A histidine on a helix marks this site on a DUF2513 domain-containing protein from Pseudomonas, and another lies in a nearby loop. Histidine can both stack and form hydrogen bonds. The binder was an antibody Fv. All structures and changes in binding described here were computed, and none was measured.

Target: MKRDKELALRMLQVVQENADTEGMDLAHLRGALPGRHGVWTAEMIYHLGLLVEAGYLSKKAATDIDPTTVQLTWAGHDLIEQLMK

Starting Fv: VH: DVQLQESGPSLVKPSQTLSLTCSVTGDSFSDKPWSWIRKFPGNRLEYMGYVSYSGSTYYNPSLKSRISITRDTSKNQYYLDLNSVTTEDTATYYCANLYDFYWGQGTLVTVSA VL: DIVLTQSPATLSVTPGNSVSLSCRASQSVKQILHWYQQKSHESPRLLIKYAKTLESGIPSRFSGSGSGTDFTLSINSVETEDFGMYFCQQAGKYPYTFGGGTKLEIK

Modelled complex:
């Protein structure tokens, strides 16, 4: 599966625009992207995984009281700027 | 693909409990919020609360101790109980999933003596 | 609670003309704001999600813009099937809240 820089940028930008100090609900990240509601495509799963593993997003697993969240890292902010050049 | 359908009585007497059922058909038993929303005469909409598939709940503080939202995962149903109703609770009640944007067709409940 | 104020309350338009509907939030909802159309005796129909993302199957004459507290739904070249109620809904903070609506009437 090939990297899609446009999809990666879109994911990062959604988090940049919508996360607060506690991050962003992962379900809202999915909802903000095109396609069938609630369905993570293989491409979306792949790109989310790449961005988290590379340290551009951090992911906090759900607890009994909190949903799974994602947060943009310093490196993630830098990557947005790089991809927009 | 996913469909939501409200059912229950259309007329409830003051001081009684309003009880509604939402039947969910189609796919997806993922742990998502399943909500109740009501529309009053005059088109004002109020978010009432949710239950998740795992049983977590949220209730609008405006409804506080009067509201209970429960589910039965074996029947793919979730329920609204609103206690001690008054005529001010007359509204069209919708079940909905506001993360995936599924809405039921709504059911009018009139609270009248 | 986050109050969503929609204006105008009623908007009369001749088909073919363009309109804009306003939704203003009492505090920031970032981009987590959705626009619905609701016709008489129907459930709400999602038009725009997350301020600007067009829902699949919705005509491209609909568009959304804004972030934070000030949001706009635009309809380019209104068609007769567009009349009805339009409302915004925020999902940035519980309880979710809805605007009071704008009634779009065909002149």
């Amino acid at each position: 599966m090939k990297r899609d820089k446009e999809l990666a940028l879109r994911m990062l930008q959604v988090v940049q625009e919508n996360a607060d100090t506690e991050g962003m609900d992962l379900a809202h990240l999915r909802g903000a992207l095109p396609g069938r509601h609630g369905v993570w495509t293989a491409e979306m799963i792949y790109h989310l995984g790449l961005l988290v593993e590379a340290g551009y997003l951090s992911k906090k697993a759900a607890t009994d009281i909190d949903p799974t969240t994602v947060q943009l890292t310093w490196a993630g902010h830098d990557l947005i700027e790089q991809l927009m050049k | 693909d996913v469909q939501l359908q409200e059912s229950g009585p259309s007329l409830v007497k003051p001081s009684q409990t309003l009880s509604l059922t939402c039947s969910v058909t189609g796919d997806s038993f993922s742990d998502k919020p399943w909500s109740w929303i009501r529309k009053f005469p005059g088109n004002r909409l109020e978010y009432m609360g949710y239950v998740s598939y795992s049983g977590s709940t949220y209730y609008n503080p405006s409804l506080k101790s009067r509201i209970s939202i429960t589910r039965d995962t074996s029947k793919n149903q979730y329920y609204l109980d609103l206690n001690s109703v008054t005529t001010e609770d007359t509204a069209t009640y919708y079940c909905a999933n506001l993360y995936d944007f599924y809405w039921g067709q709504g059911t009018l409940v009139t609270v009248s003596a | 609670d986050i109050v969503l104020t929609q204006s105008p309350a009623t908007l009369s338009v001749t088909p073919g003309n363009s309109v804009s509907l306003s939704c203003r939030a009492s505090q920031s909802v970032k981009q987590i704001l959705h626009w619905y159309q609701q016709k008489s005796h129907e459930s709400p129909r999602l038009l725009i999600k997350y301020a600007k993302t067009l829902e699949s199957g919705i005509p491209s004459r609909f568009s959304g813009s804004g972030s934070g507290t000030d949001f706009t739904l635009s309809i380019n070249s209104v068609e007769t099937e567009d009349f009805g109620m339009y409302f915004c809904q925020q999902a940035g903070k519980y309880p979710y809240t809805f605007g009071g609506g704008t009634k779009l009437e065909i002149k």

The prefixes H: and L: mark heavy- and light-chain residues, numbered sequentially along each chain, while target residues carry no prefix. Initially the light chain met Glu17, Asn18 and the helix bearing His28, and CDR-H3 reached the loop at His37. Each variant was made from, and compared with, the best design so far, called the template.

## H:Asp100 and L:Gln31

Tryptophan in place of H:Asp100 (CDR-H3), with histidine in place of L:Gln31 (CDR-L1), was predicted to weaken binding. The aspartate had hydrogen-bonded to His37 and the Gly38 backbone, while the glutamine had rested on Glu17 and bonded through its backbone to Asn18. The variant could not be placed reliably, so poor fit of either new ring is only a guess.

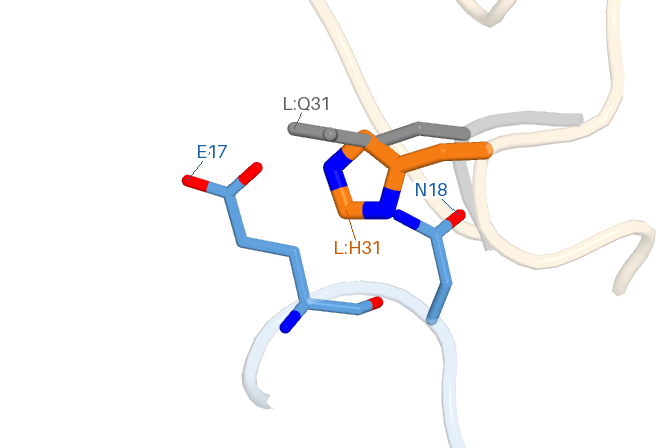
Histidine in place of L:Gln31 near Glu17 and Asn18, with the old side chain gray, the new one orange and target residues blue. These views use one predicted model apiece and draw its polar contacts as dashes; the text counts only contacts that most of the models share.

## H:Leu98 and L:Ala91

Isoleucine in place of H:Leu98 (CDR-H3) and serine in place of L:Ala91 (CDR-L3) were predicted to strengthen binding. Neither residue at H:98 touched the target consistently, and serine kept alanine's backbone hydrogen bond to His28. H:Tyr102 newly packed against His37, perhaps because the branched isoleucine adjusted the loop. This variant became the template.

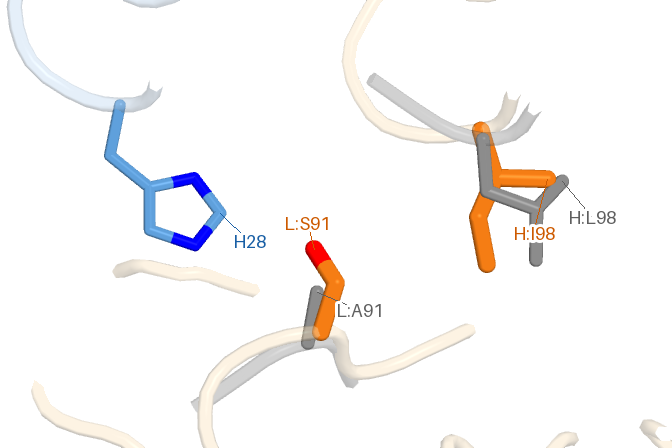
Serine in place of L:Ala91 and isoleucine in place of H:Leu98, with His28.

## H:Asp27 and H:Asp100

With serine in place of H:Asp27 (CDR-H1) and tyrosine in place of H:Asp100, predicted affinity was lower. Position H:27 made no lasting contact either way, and tyrosine lay against His37 and Gly38 as aspartate had. H:Ser54 gained a bond to the Asp64 backbone, but H:Tyr102 left His37, possibly displaced by the added ring.

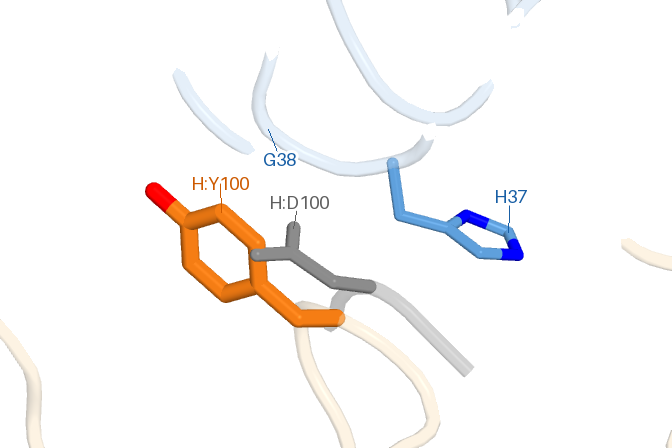
Tyrosine in place of H:Asp100, beside His37 and Gly38.

## H:Asp100 and L:Tyr50

A variant with glycine in place of H:Asp100 and glutamate in place of L:Tyr50 (CDR-L2) was predicted to bind far more weakly. The tyrosine had hydrogen-bonded to His28 and covered His28, Gly31 and Ala32. No dependable arrangement emerged afterwards. Glutamate probably suited that flat patch poorly, while glycine removed the side chain beside His37.

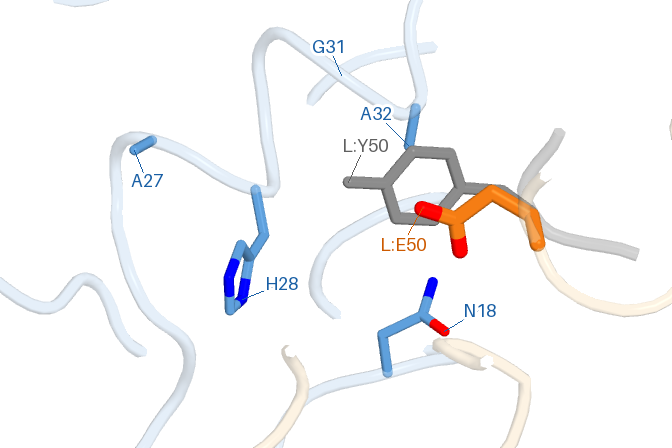
Glutamate in place of L:Tyr50, with Asn18, Ala27, His28, Gly31 and Ala32.

## H:Ser56 and H:Tyr99

Histidine in place of H:Ser56 (CDR-H2), with isoleucine in place of H:Tyr99 (CDR-H3), was predicted to strengthen binding greatly. Serine had only grazed Asp64, whereas the longer histidine hydrogen-bonded to its backbone. Isoleucine gave up tyrosine's bond to Asp25 and merely brushed Ala27 and His28, where the ring had packed. The new bond or relief of crowding may have helped, but the swaps were not tested separately. Both entered the template.

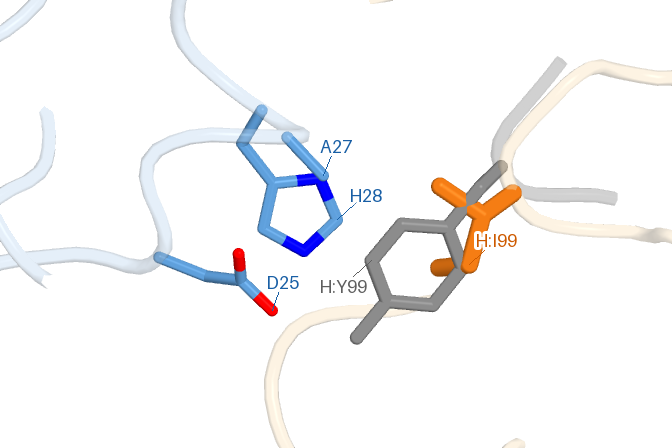
Isoleucine in place of H:Tyr99, near Asp25, Ala27 and His28.

## H:Lys32 and H:His56

Threonine in place of H:Lys32 (CDR-H1) and lysine in place of H:His56 left predicted affinity about the same. Threonine lost lysine's bond to the Gly38 backbone and just reached Ala27. The new lysine traded the Asp64 backbone bond for bonds to the backbone of Thr63 and Asp66, and packed against Asp64 and Ile65. Gain and loss may have cancelled, and the template was kept.

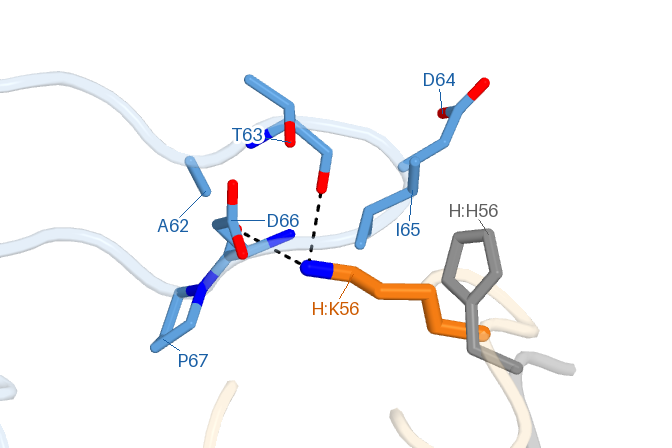
Lysine in place of H:His56, alongside target residues Ala62 to Pro67.

## H:Phe101 and H:Tyr102

Predicted affinity was much lower with glycine in place of H:Phe101 and phenylalanine in place of H:Tyr102, both in CDR-H3. Glycine lost the packing against His37, while the new phenylalanine still touched His37 but no longer bonded to its backbone. H:Lys32 and H:Asp100 also let go of Gly38, and L:Lys49 of Leu33. Removing a ring and a hydroxyl apparently loosened the grip on the whole loop.

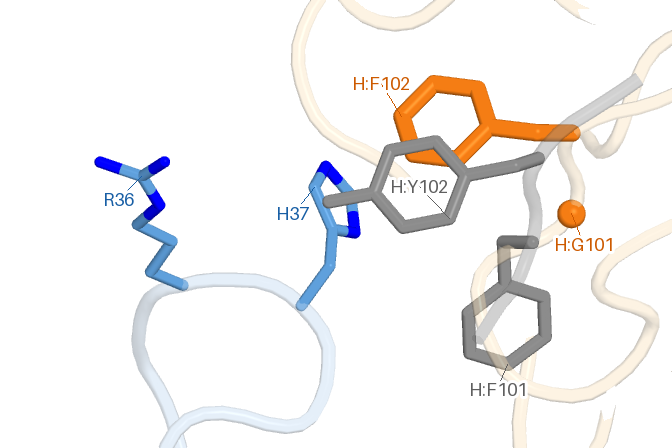
Glycine in place of H:Phe101 and phenylalanine in place of H:Tyr102, with Arg36 and His37.

## H:Ser28 and H:Phe101

Asparagine in place of H:Ser28 (CDR-H1) and leucine in place of H:Phe101 were predicted to weaken binding sharply. The serine had had no regular partner, whereas the phenylalanine had lain against His37. The variant's position on the target was uncertain, but taken with the glycine swap, the result suggested that His37 favors a flat aromatic neighbor.

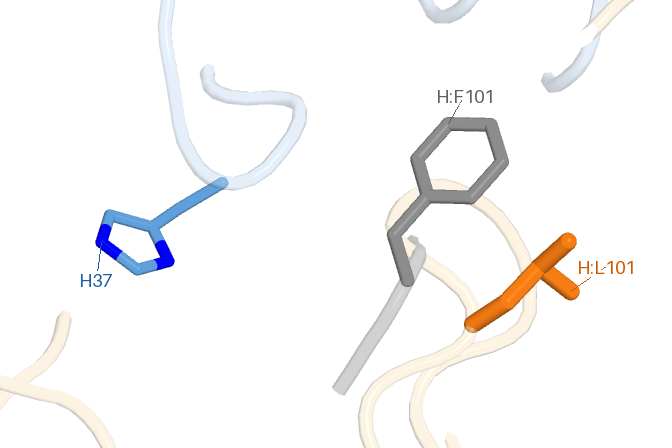
Leucine in place of H:Phe101, beside His37.

## H:Pro33 and L:Tyr94

The variant with threonine in place of H:Pro33 (CDR-H1) and leucine in place of L:Tyr94 (CDR-L3) was predicted to bind more tightly. Neither position engaged the target consistently before or after, so contacts did not explain the gain. Replacing proline frees the backbone, which might have let the loop settle differently. Both swaps were carried forward.

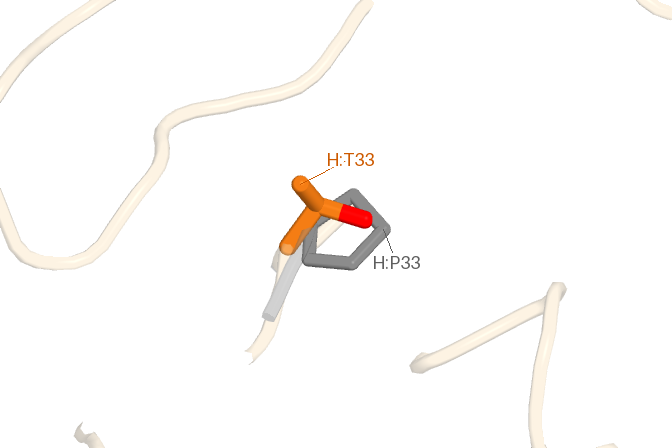
Threonine in place of H:Pro33, with no target residue near enough to draw.

## H:Tyr53 and H:Tyr58

Arginine in place of H:Tyr53 and asparagine in place of H:Tyr58, both in CDR-H2, made little difference to predicted binding. Old and new side chains alike lacked lasting target contacts, which probably explained the tolerance. The template stood.

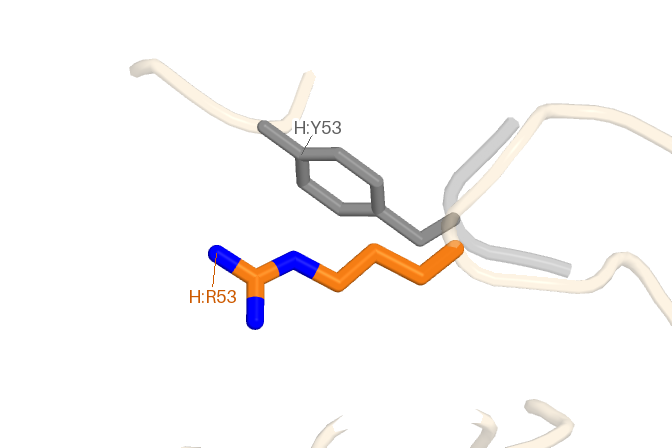
Arginine in place of H:Tyr53, with no target residue within drawing range.

## H:Gly26 and L:Tyr50

Lysine in place of H:Gly26 (CDR-H1), with leucine in place of L:Tyr50, gave much lower predicted affinity. Glycine's faint contact with Arg36 vanished. Leucine still covered Gly31 and Ala32 but neither packed against nor bonded to His28. Although L:Lys49 gained packing on Gly31, L:Gln31 left Glu17 and Asn18, and H:Asp100 left His37. Hydrophobic bulk alone seemed a poor substitute for tyrosine's ring and hydroxyl.

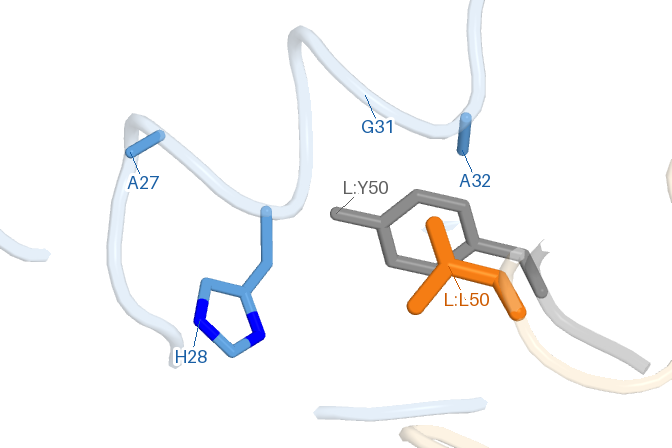
Leucine in place of L:Tyr50, with Ala27, His28, Gly31 and Ala32.

## H:Lys32 and L:Lys30

Leucine in place of H:Lys32 and aspartate in place of L:Lys30 (CDR-L1) were predicted to weaken binding severely. The former lysine had bonded to the Gly38 backbone, and the latter had rested on Asn18. No trustworthy complex was obtained. Since the earlier variant with threonine at H:32 had been tolerated, suspicion fell on the aspartate, which could repel Glu17 and Asp20, though leucine was not cleared.

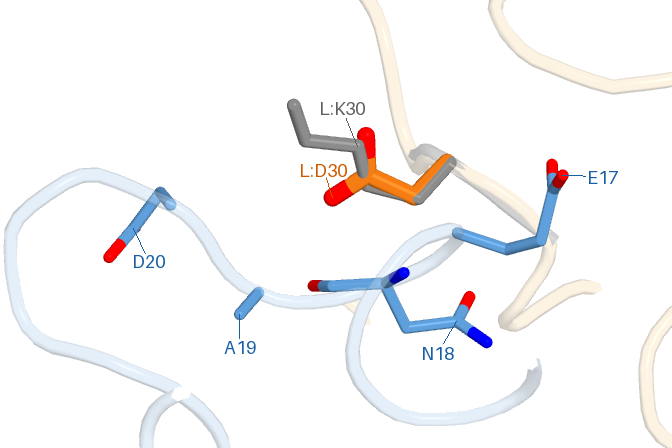
Aspartate in place of L:Lys30, laid onto the template's pose, with Glu17, Asn18, Ala19 and Asp20.

## H:Gly26 and L:Ser91

With serine in place of H:Gly26 and glycine in place of L:Ser91, the Fv was predicted to bind more weakly. The light touch on Arg36 disappeared, while the backbone bond from L:91 to His28 survived. Such small contact changes explained little, though adding or removing glycine can alter a loop's preferred shape.

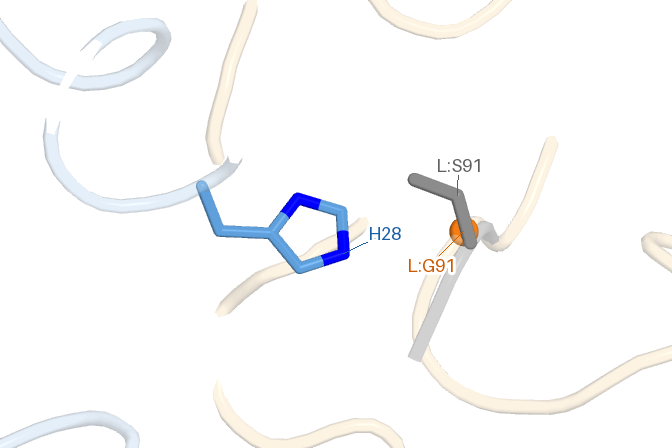
Glycine in place of L:Ser91, beside His28.

## H:Ile99 and H:Asp100

Threonine in place of H:Ile99 and leucine in place of H:Asp100 lowered predicted affinity greatly. Threonine lost the slight contact with Ala27 and His28. Leucine packed against His37 and bonded to it through the backbone, but H:Tyr102 left His37, and both H:100 and H:Lys32 left Gly38. L:Thr53 gained a bond to the Ala32 backbone, while L:Lys49 approached the like-charged Arg30. The less polar residue at H:100 may have unsettled this network.

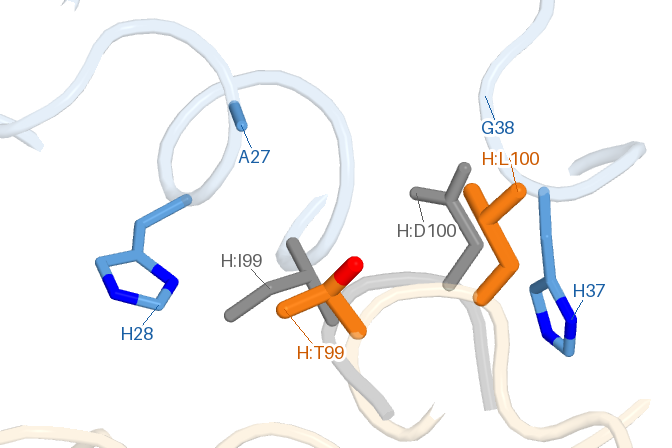
Threonine in place of H:Ile99 and leucine in place of H:Asp100, with Ala27, His28, His37 and Gly38.

## L:Tyr50 and L:Ser91

Threonine in place of L:Tyr50 and aspartate in place of L:Ser91 were predicted to make binding far weaker. Threonine packed against Ala32 and bonded to its backbone, abandoning His28 and Gly31. Aspartate kept the backbone bond to His28 and added packing and a side-chain bond. New bonds formed elsewhere to Asn18, Ala19 and His37, but H:Lys32 lost Gly38, H:Asp100 lost His37 and L:Lys49 lost Gly31. Extra polar contacts apparently could not replace the aromatic cover.

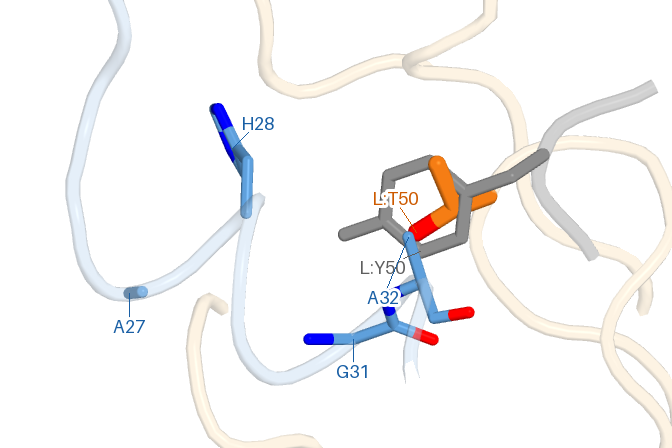
Threonine in place of L:Tyr50, with Ala27, His28, Gly31 and Ala32.

## What the target favors

The best design carried H:Thr33, H:His56, H:Ile98, H:Ile99, L:Ser91 and L:Leu94. Its interface was modelled with confidence, and it was predicted to bind far more tightly than the starting Fv.

Final Fv: VH: DVQLQESGPSLVKPSQTLSLTCSVTGDSFSDKTWSWIRKFPGNRLEYMGYVSYSGHTYYNPSLKSRISITRDTSKNQYYLDLNSVTTEDTATYYCANIIDFYWGQGTLVTVSA VL: DIVLTQSPATLSVTPGNSVSLSCRASQSVKQILHWYQQKSHESPRLLIKYAKTLESGIPSRFSGSGSGTDFTLSINSVETEDFGMYFCQQSGKLPYTFGGGTKLEIK

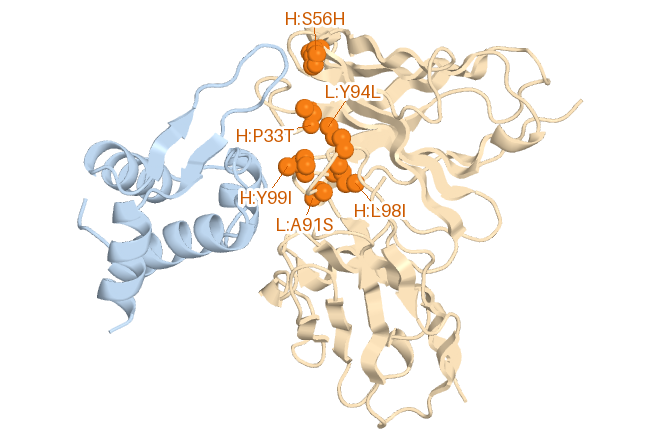
The final complex, with the target pale blue, the binder pale orange and side chains that differ from the start as orange spheres.

Because swaps came in pairs, single-position preferences remain inferences. At His28, the predictions favored the ring and hydroxyl of L:Tyr50, which also covered Gly31 and Ala32, supported by L:Ile32 and the backbone of a small L:Ser91. At His37 they favored aromatic H:Phe101 and H:Tyr102 with the short, polar H:Asp100, while L:Glu55 supplied a hydrogen bond. L:Lys30 and L:Gln31 met the Glu17–Asn18 edge, and H:Lys32 and L:Lys49 bonded to the target backbone.

The predicted gains came from swaps around this core that left its side chains intact. The predictions argued against removing the rings at L:50 or H:101, replacing H:Asp100 with glycine or a bulky hydrophobic residue, and placing an acid at L:30.